# Side-chain recognition between a nanobody and a Bragavirus superinfection exclusion protein

The site on this Bragavirus superinfection exclusion protein posed a problem of mixed chemistry. Aromatic rings lay among acidic, basic and hydroxyl-bearing side chains, many on loops, so a binder had to cover nonpolar surface while replacing the water around polar groups.

Target sequence: MIKVKILCDGRFTSLEGIQFPIEVYATPDCDNSACINVAQSQFIKLKGFDKSASTDSYYFTPREFSVIEE

Starting nanobody: QVKLQQSGGGLVQPGGSLRLSCAASESLSSFVVMGWYRQAPGNQRELVATIYHGGGIDYADSVKGRFTISRDNAKNTVYLQMNNLEPGDTAVYYCNLKKRSDPVGILSYWGQGTQVTVSS

Computed backbone of the complex, before any changes:
């Protein structure tokens, strides 16, 4: 996993109300490694997220995040 | 369900040109990422070219300057113009279009594949 700064909600309705930017850990997408997947669990603490939500991840394109080098 | 219909491809001499087409059954504005991939026998599938909804474009180093990805929103079609073809470009080419699902997730759609053969 890589550390990234998410810059916007990606137009996902479930991320409305979250204040960006936010630092999370992401996995490069297997088809296009310039894109990333972020597990829903990384947003649960910040918003009373529906605990019945699937194991799906949020998908972000290169202009929607920046990589944080550690 | 989104359907992708590929066309183009075939046999061409080194130095030749081909244009691949990928027609979607819905508006291209629905997709966040549109790309072309290729796979030669015995190799892993490789990303060749990408166009993002916002207009950003990326190419694999092996095709920069020779290949051009484009789209025609009126025809719901993504193109790959391939110039100065080399034997190493021989592969099955696939289009891939992705759209975000609501409230979370990504849906991925693949074309059926088109053979490109560059004769030695």
């Amino acid at each position: 996993m890589i550390k990234v700064k998410i810059l916007c909600d990606g137009r996902f309705t479930s991320l409305e109300g979250i204040q960006f930017p936010i630092e999370v850990y992401a996995t490069p997408d297997c088809d296009n490694s310039a894109c990333i997947n972020v597990a829903q669990s990384q947003f649960i603490k910040l918003k009373g997220f529906d605990k019945s939500a699937s194991t799906d991840s949020y998908y972000f394109t290169p202009r929607e995040f920046s990589v944080i080098e550690e | 369900q989104v359907k992708l219909q590929q066309s183009g491809g075939g046999l061409v001499q080194p130095g030749g040109s081909l244009r691949l087409s990928c027609a979607a059954s819905e508006s291209l504005s629905s997709f966040v990422v549109m790309g072309w991939y290729r796979q030669a026998p015995g190799n892993q599938r490789e990303l060749v070219a990408t166009i993002y909804h916002g207009g950003g474009i990326d190419y694999a180093d092996s095709v920069k300057g020779r290949f051009t990805i484009s789209r025609d929103n009126a025809k719901n079609t993504v193109y790959l113009q391939m110039n100065n073809l080399e034997p190493g470009d021989t592969a099955v080419y696939y289009c891939n279009l992705k759209k975000r699902s609501d409230p979370v997730g990504i849906l991925s759609y693949w074309g059926q594949g088109t053979q490109v053969t560059v004769s030695s």

All structures and outcomes were computed, with each change judged from a predicted complex and none measured. Numbering ran sequentially along each chain, without an antibody scheme. Each mutant was made from, and compared with, the baseline, meaning the best nanobody up to that point.

## p.Val33Arg and p.Asp102Asn

Computed binding fell steeply for this mutant. In the baseline, Val33 of CDR1 lay against target Tyr59, and Asp102 of CDR3 hydrogen-bonded to target Thr13. The mutant could not be placed reliably, so crowding by arginine and loss of the carboxylate both remained possible causes.

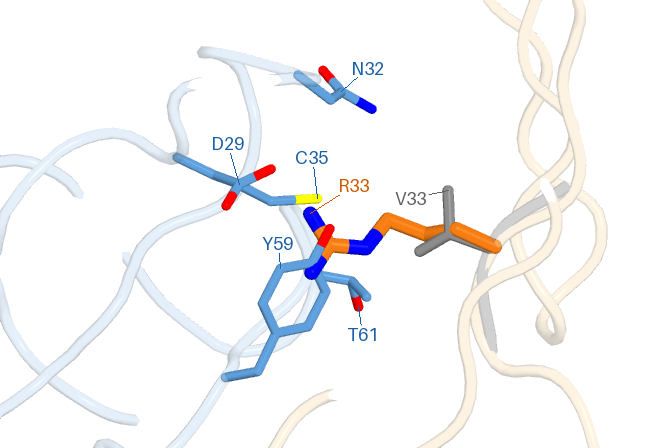
The p.Val33Arg change, overlaid on the earlier pose near target Asn32, Tyr59 and Thr61, with the old side chain gray, the new one orange and target residues blue. In every panel, a dashed line is a polar contact in that particular model; a bond that most other predictions lack is treated as absent in the text.

## p.Gly56Ala and p.Gly105Thr

This pair was expected to hurt binding. In CDR2, alanine only grazed target Arg63, as glycine had. In CDR3, Gly105 had paired backbone to backbone with target Ser57. Threonine replaced that pairing with other hydrogen bonds to target Thr55 and Ser57 and met Tyr58, yet the added contacts brought no net benefit.

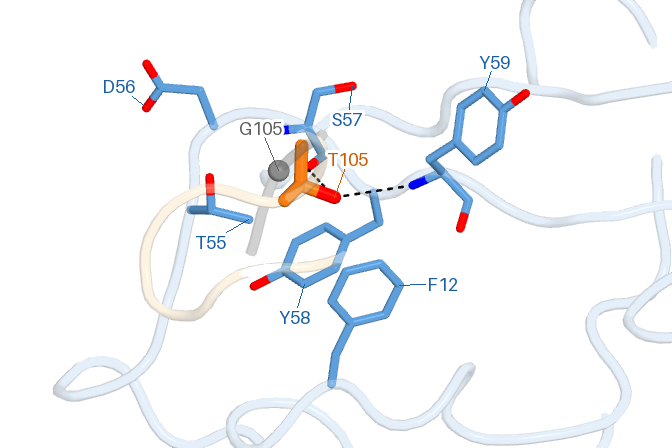
The p.Gly105Thr change near target Thr55, Ser57 and Tyr58.

## p.Ile106Val

The change was predicted to be tolerated, with no clear gain, and the baseline stood. Valine rested on target Tyr59 as isoleucine had, suggesting that this CDR3 position could spare a carbon.

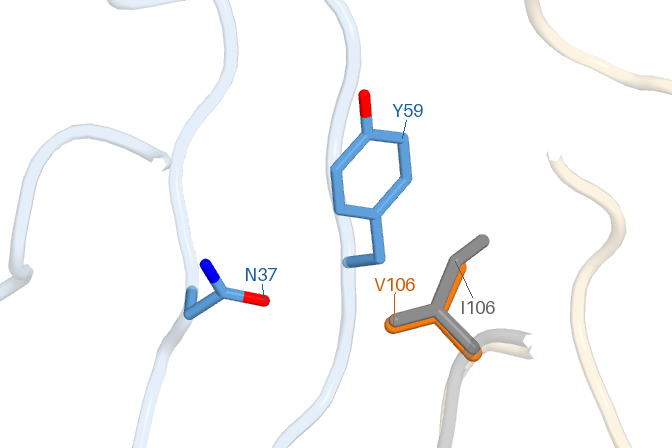
The p.Ile106Val change beside target Asn37 and Tyr59.

## p.Gly105Ser

Computed binding went down. Serine lost the backbone pairing with target Ser57 and only brushed that residue and Phe12. Together with the threonine mutant, this suggested that the loop approached the target best with no side chain here.

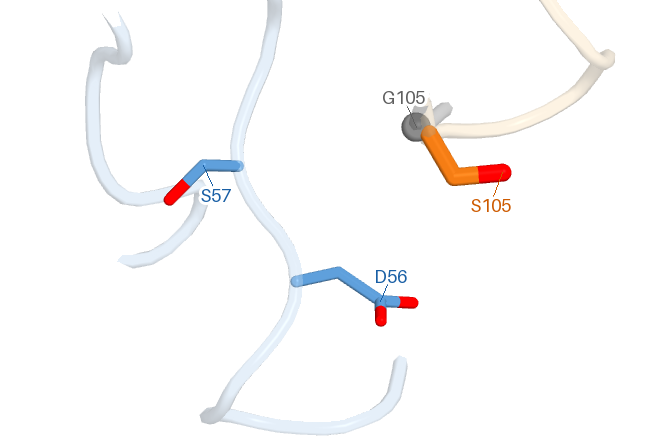
The p.Gly105Ser change near target Asp56 and Ser57.

## p.Val32Ala and p.Ile106His

The mutant was inferior by the score. Val32 of CDR1 had touched target Tyr59, whereas alanine scarcely reached target Thr61. His106 still met Tyr59, but with a more polar ring. Either change could have weakened the nonpolar cover over that tyrosine.

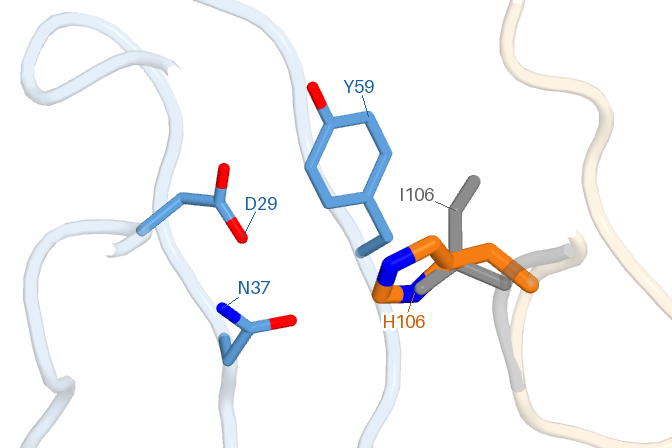
The p.Ile106His change near target Asp29, Asn37 and Tyr59.

## p.Arg100Val

Predicted binding was essentially unchanged, and the baseline was kept. Arg100 of CDR3 had formed a salt bridge with target Glu64 and hydrogen bonds to the backbone of target Gly10 and Tyr59. Valine gave these up and lay against target Arg11 and Phe12. Nonpolar contact may have compensated, since burying a charge carries a cost that offsets its bonds.

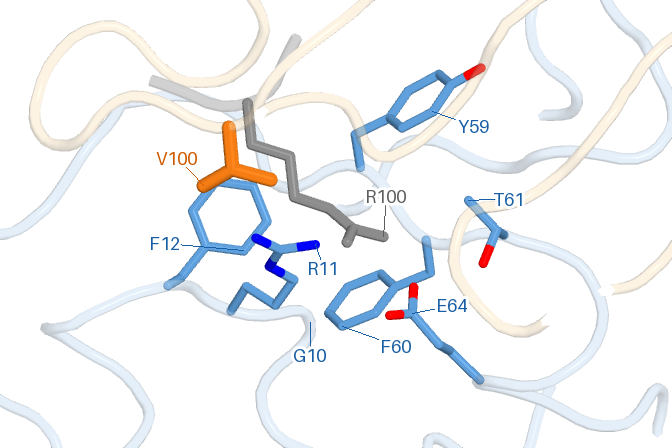
The p.Arg100Val change among target Gly10, Arg11, Phe12 and Glu64.

## p.Val33Ser and p.Ser101Ala

These changes were predicted to diminish binding. Serine at position 33 largely lost valine's contact with target Tyr59, while CDR3 position 101 merely skimmed target Phe12 before and after. The lost packing was the likelier cause, although it was not tested alone.

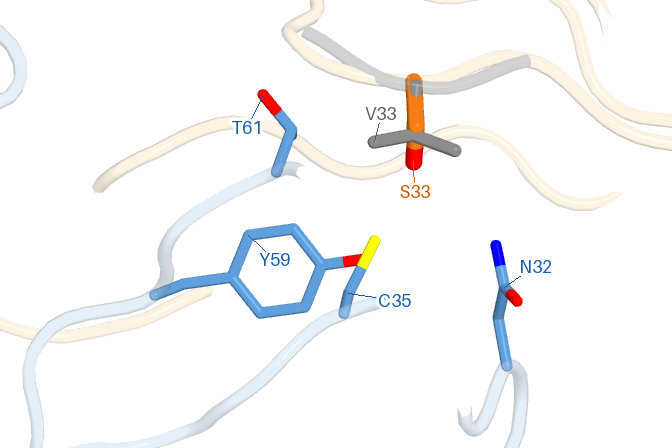
The p.Val33Ser change near target Cys35, Tyr59 and Thr61.

## p.Pro103Ile

Computed binding went up, and this mutant became the baseline. The backbone of CDR3 Pro103 had hydrogen-bonded to target Ser14. That of Ile103 bonded to target Thr55 instead, as did the backbone of binder Gly105. Removing proline's ring frees an amide and relaxes the chain, so the gain plausibly came from a resettled loop.

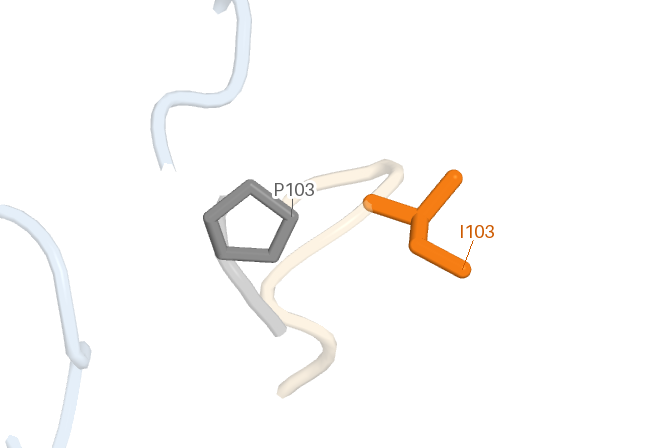
The p.Pro103Ile change, with the old binder overlaid on the new pose and no target residue near enough to draw.

## p.Gly56Asp and p.Arg100Lys

The pair was predicted to be advantageous, and both changes were carried forward. Where Gly56 had hardly reached target Arg63, aspartate lay against it and formed a salt bridge. Lys100 preserved arginine's bridge to target Glu64 and its bonds to the backbone of target Gly10 and Tyr59. The new charge pair offered the simplest explanation, though neither change was isolated.

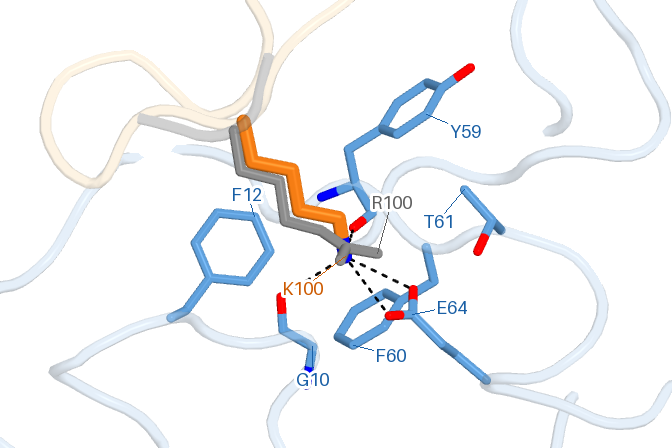
The p.Arg100Lys change among target Gly10, Phe12, Tyr59 and Glu64.

## p.Asp102Tyr and p.Ile106Phe

This mutant was expected to bind less well. Tyr102 exchanged aspartate's bonds to the side chain and backbone of target Thr13 for a bond to the target Arg11 backbone and contact with Phe12. Phe106 touched target Asn37 as well as Tyr59. Binder Lys98 also lost its salt bridge to target Asp31, so the two rings may have displaced more useful polar contacts.

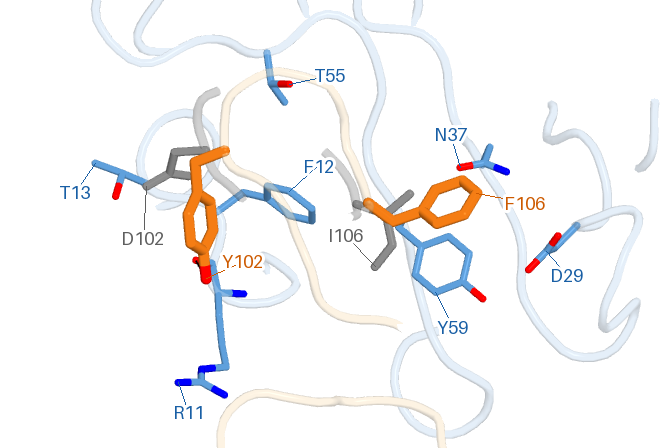
The p.Asp102Tyr and p.Ile106Phe changes near target Arg11, Phe12, Thr13, Asn37 and Tyr59.

## p.Val33Gly and p.Thr50Arg

Together these were predicted to be severely damaging. Val33, by then only lightly touching target Tyr59 and its neighbors, gave way to a glycine with no consistent contact. Arg50 in CDR2 pressed on target Asn32, which threonine had only grazed, while framework Leu47 lost that contact. A looser CDR1 or an intruding arginine might have been responsible, but the contacts did not account for so large a drop.

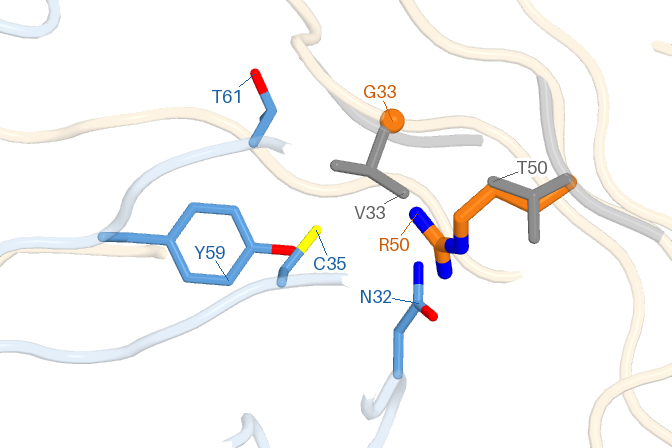
The p.Val33Gly and p.Thr50Arg changes near target Asn32, Cys35 and Tyr59.

## p.Tyr52Arg and p.Lys98Phe

Computed binding dropped sharply, and no dependable pose emerged. Tyr52 of CDR2 had hydrogen-bonded to target Asn32 and covered Thr61 and Pro62. Lys98 of CDR3 had paired with target Asp31 and touched Tyr59. Phenylalanine could not supply that charge, nor arginine the ring, but their shares of the loss were unknown.

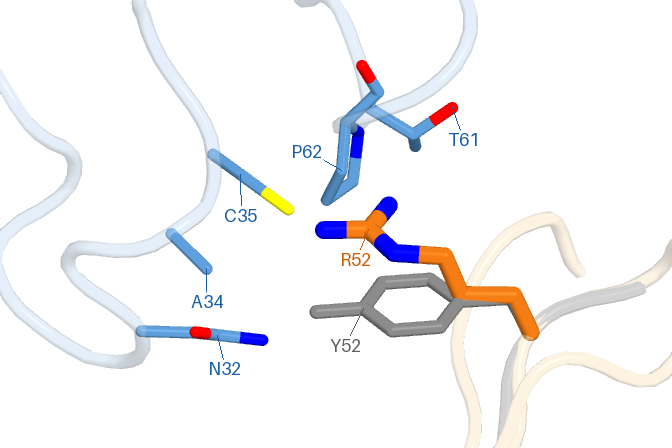
The p.Tyr52Arg change, overlaid on the earlier pose near target Asn32, Thr61 and Pro62.

## p.Asp102Val

The change was expected to hurt. Valine could not make aspartate's hydrogen bonds to target Thr13, and it only brushed target Ser54 and Thr55. This single substitution pointed to the carboxylate as an anchor for CDR3.

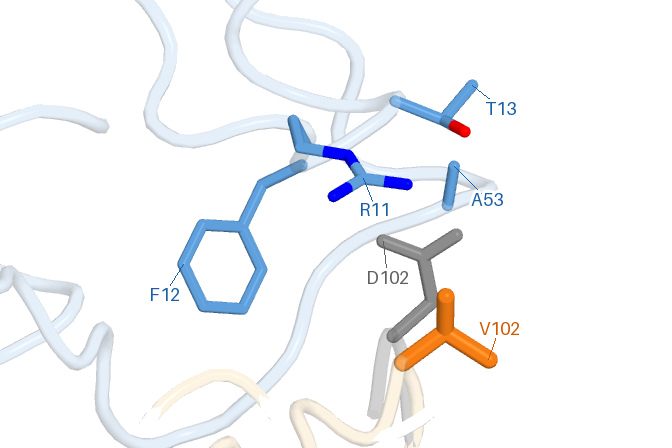
The p.Asp102Val change near target Phe12, Thr13 and Ala53.

## p.Tyr52His

Histidine was inferior to tyrosine by the score. It retained the bond to target Asn32 and the contact with Pro62 but no longer covered Thr61, and binder Lys98 and Trp110 lost packing against target Asp31. The larger ring apparently contributed more than a hydrogen bond.

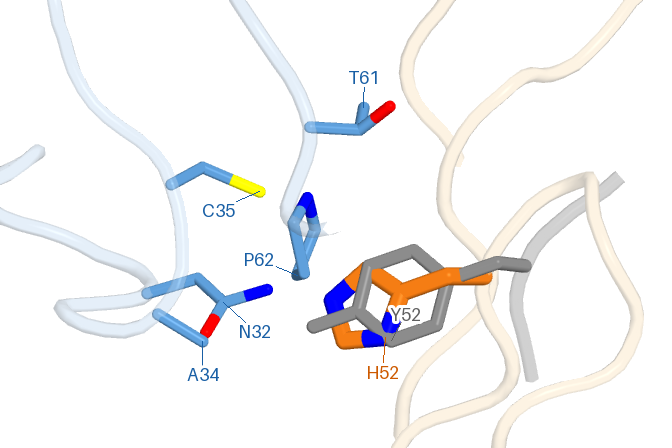
The p.Tyr52His change near target Asn32, Thr61 and Pro62.

## p.Ile103Val

Computed binding held level, so isoleucine stayed. Valine kept the backbone bond to target Thr55, consistent with a position that worked through its main chain.

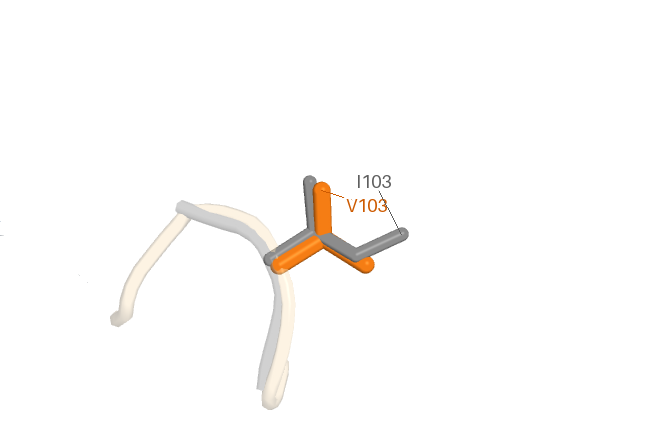
The p.Ile103Val change, with no target residue near enough to draw.

## p.Asp102Ile

Isoleucine was predicted to diminish binding. Like valine, it forfeited the bonds to target Thr13, and it made only glancing contact with target Ala53, Ser54 and Thr55. Extra hydrocarbon seemed no substitute for a hydrogen-bond acceptor.

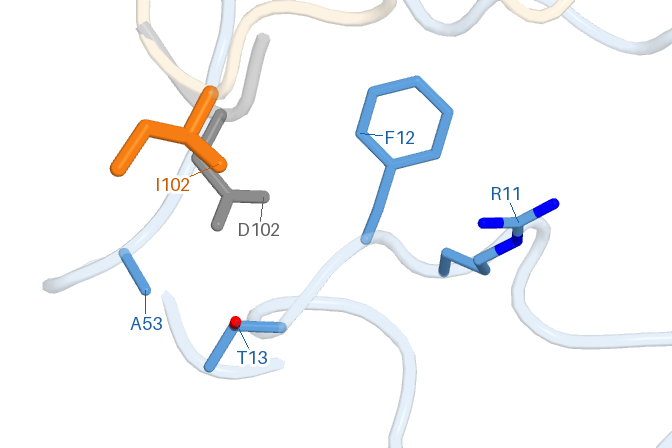
The p.Asp102Ile change near target Phe12, Thr13 and Ala53.

## p.Ser101Phe

Computed binding declined. Serine had skimmed target Phe12 and Thr55, and the new ring still only skimmed Phe12. Framework Trp110 lost contact with target Asp31, but other contacts appeared, leaving no clear explanation.

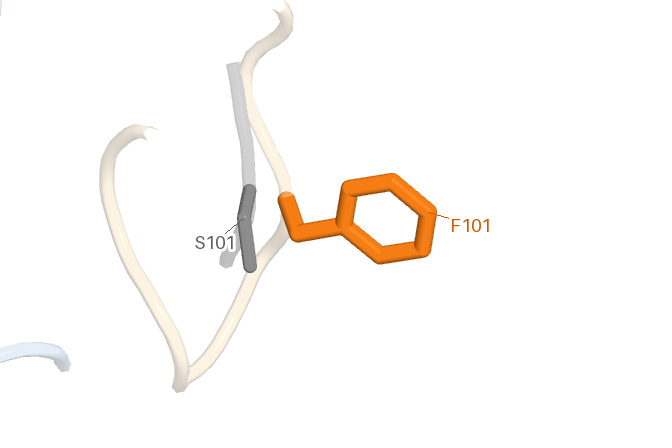
The p.Ser101Phe change.

## The resulting nanobody

The best design carried p.Gly56Asp, p.Arg100Lys and p.Pro103Ile. It was far superior to the start by the score, and its interface was modelled with confidence.

Final nanobody: QVKLQQSGGGLVQPGGSLRLSCAASESLSSFVVMGWYRQAPGNQRELVATIYHGGDIDYADSVKGRFTISRDNAKNTVYLQMNNLEPGDTAVYYCNLKKKSDIVGILSYWGQGTQVTVSS

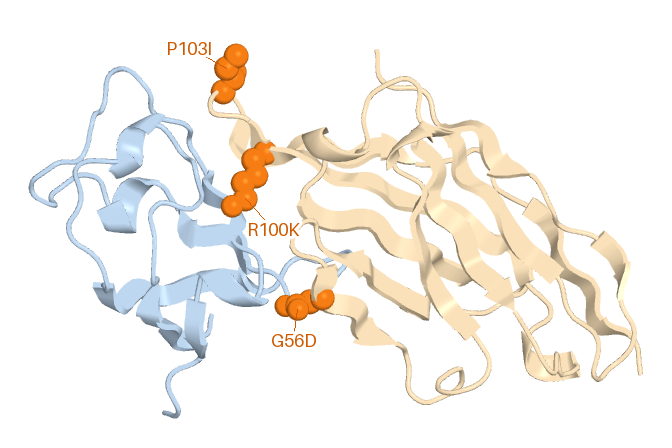
The whole final complex, with the target pale blue, the binder pale orange and side chains that differ from the start as orange spheres.

## What the predictions favored

The predictions favored a binder that matched the target's polar groups individually. Binder Asp102 bonded to target Thr13, and Asp56 paired with target Arg63. Lys98 and framework Arg45 paired with target Asp31, which Tyr37 and Trp110 also contacted. Lys100 met target Glu64, although the earlier tolerance of valine suggested that this charge was optional.

Shape mattered as well. Tyrosine was preferred at binder position 52, spanning target Asn32, Thr61 and Pro62, and either isoleucine or valine served at 106 against target Tyr59. Near target Thr55, the predictions favored CDR3 backbone bonding, with isoleucine or valine in place of proline at 103 and glycine at 105.

They argued against hydrophobic replacements for Asp102, histidine at 52, phenylalanine at 101 and added side chains at 105. Replacing Val33 or Lys98, or putting a ring at 106, also accompanied predicted losses, but only in paired changes, so those cautions were less certain.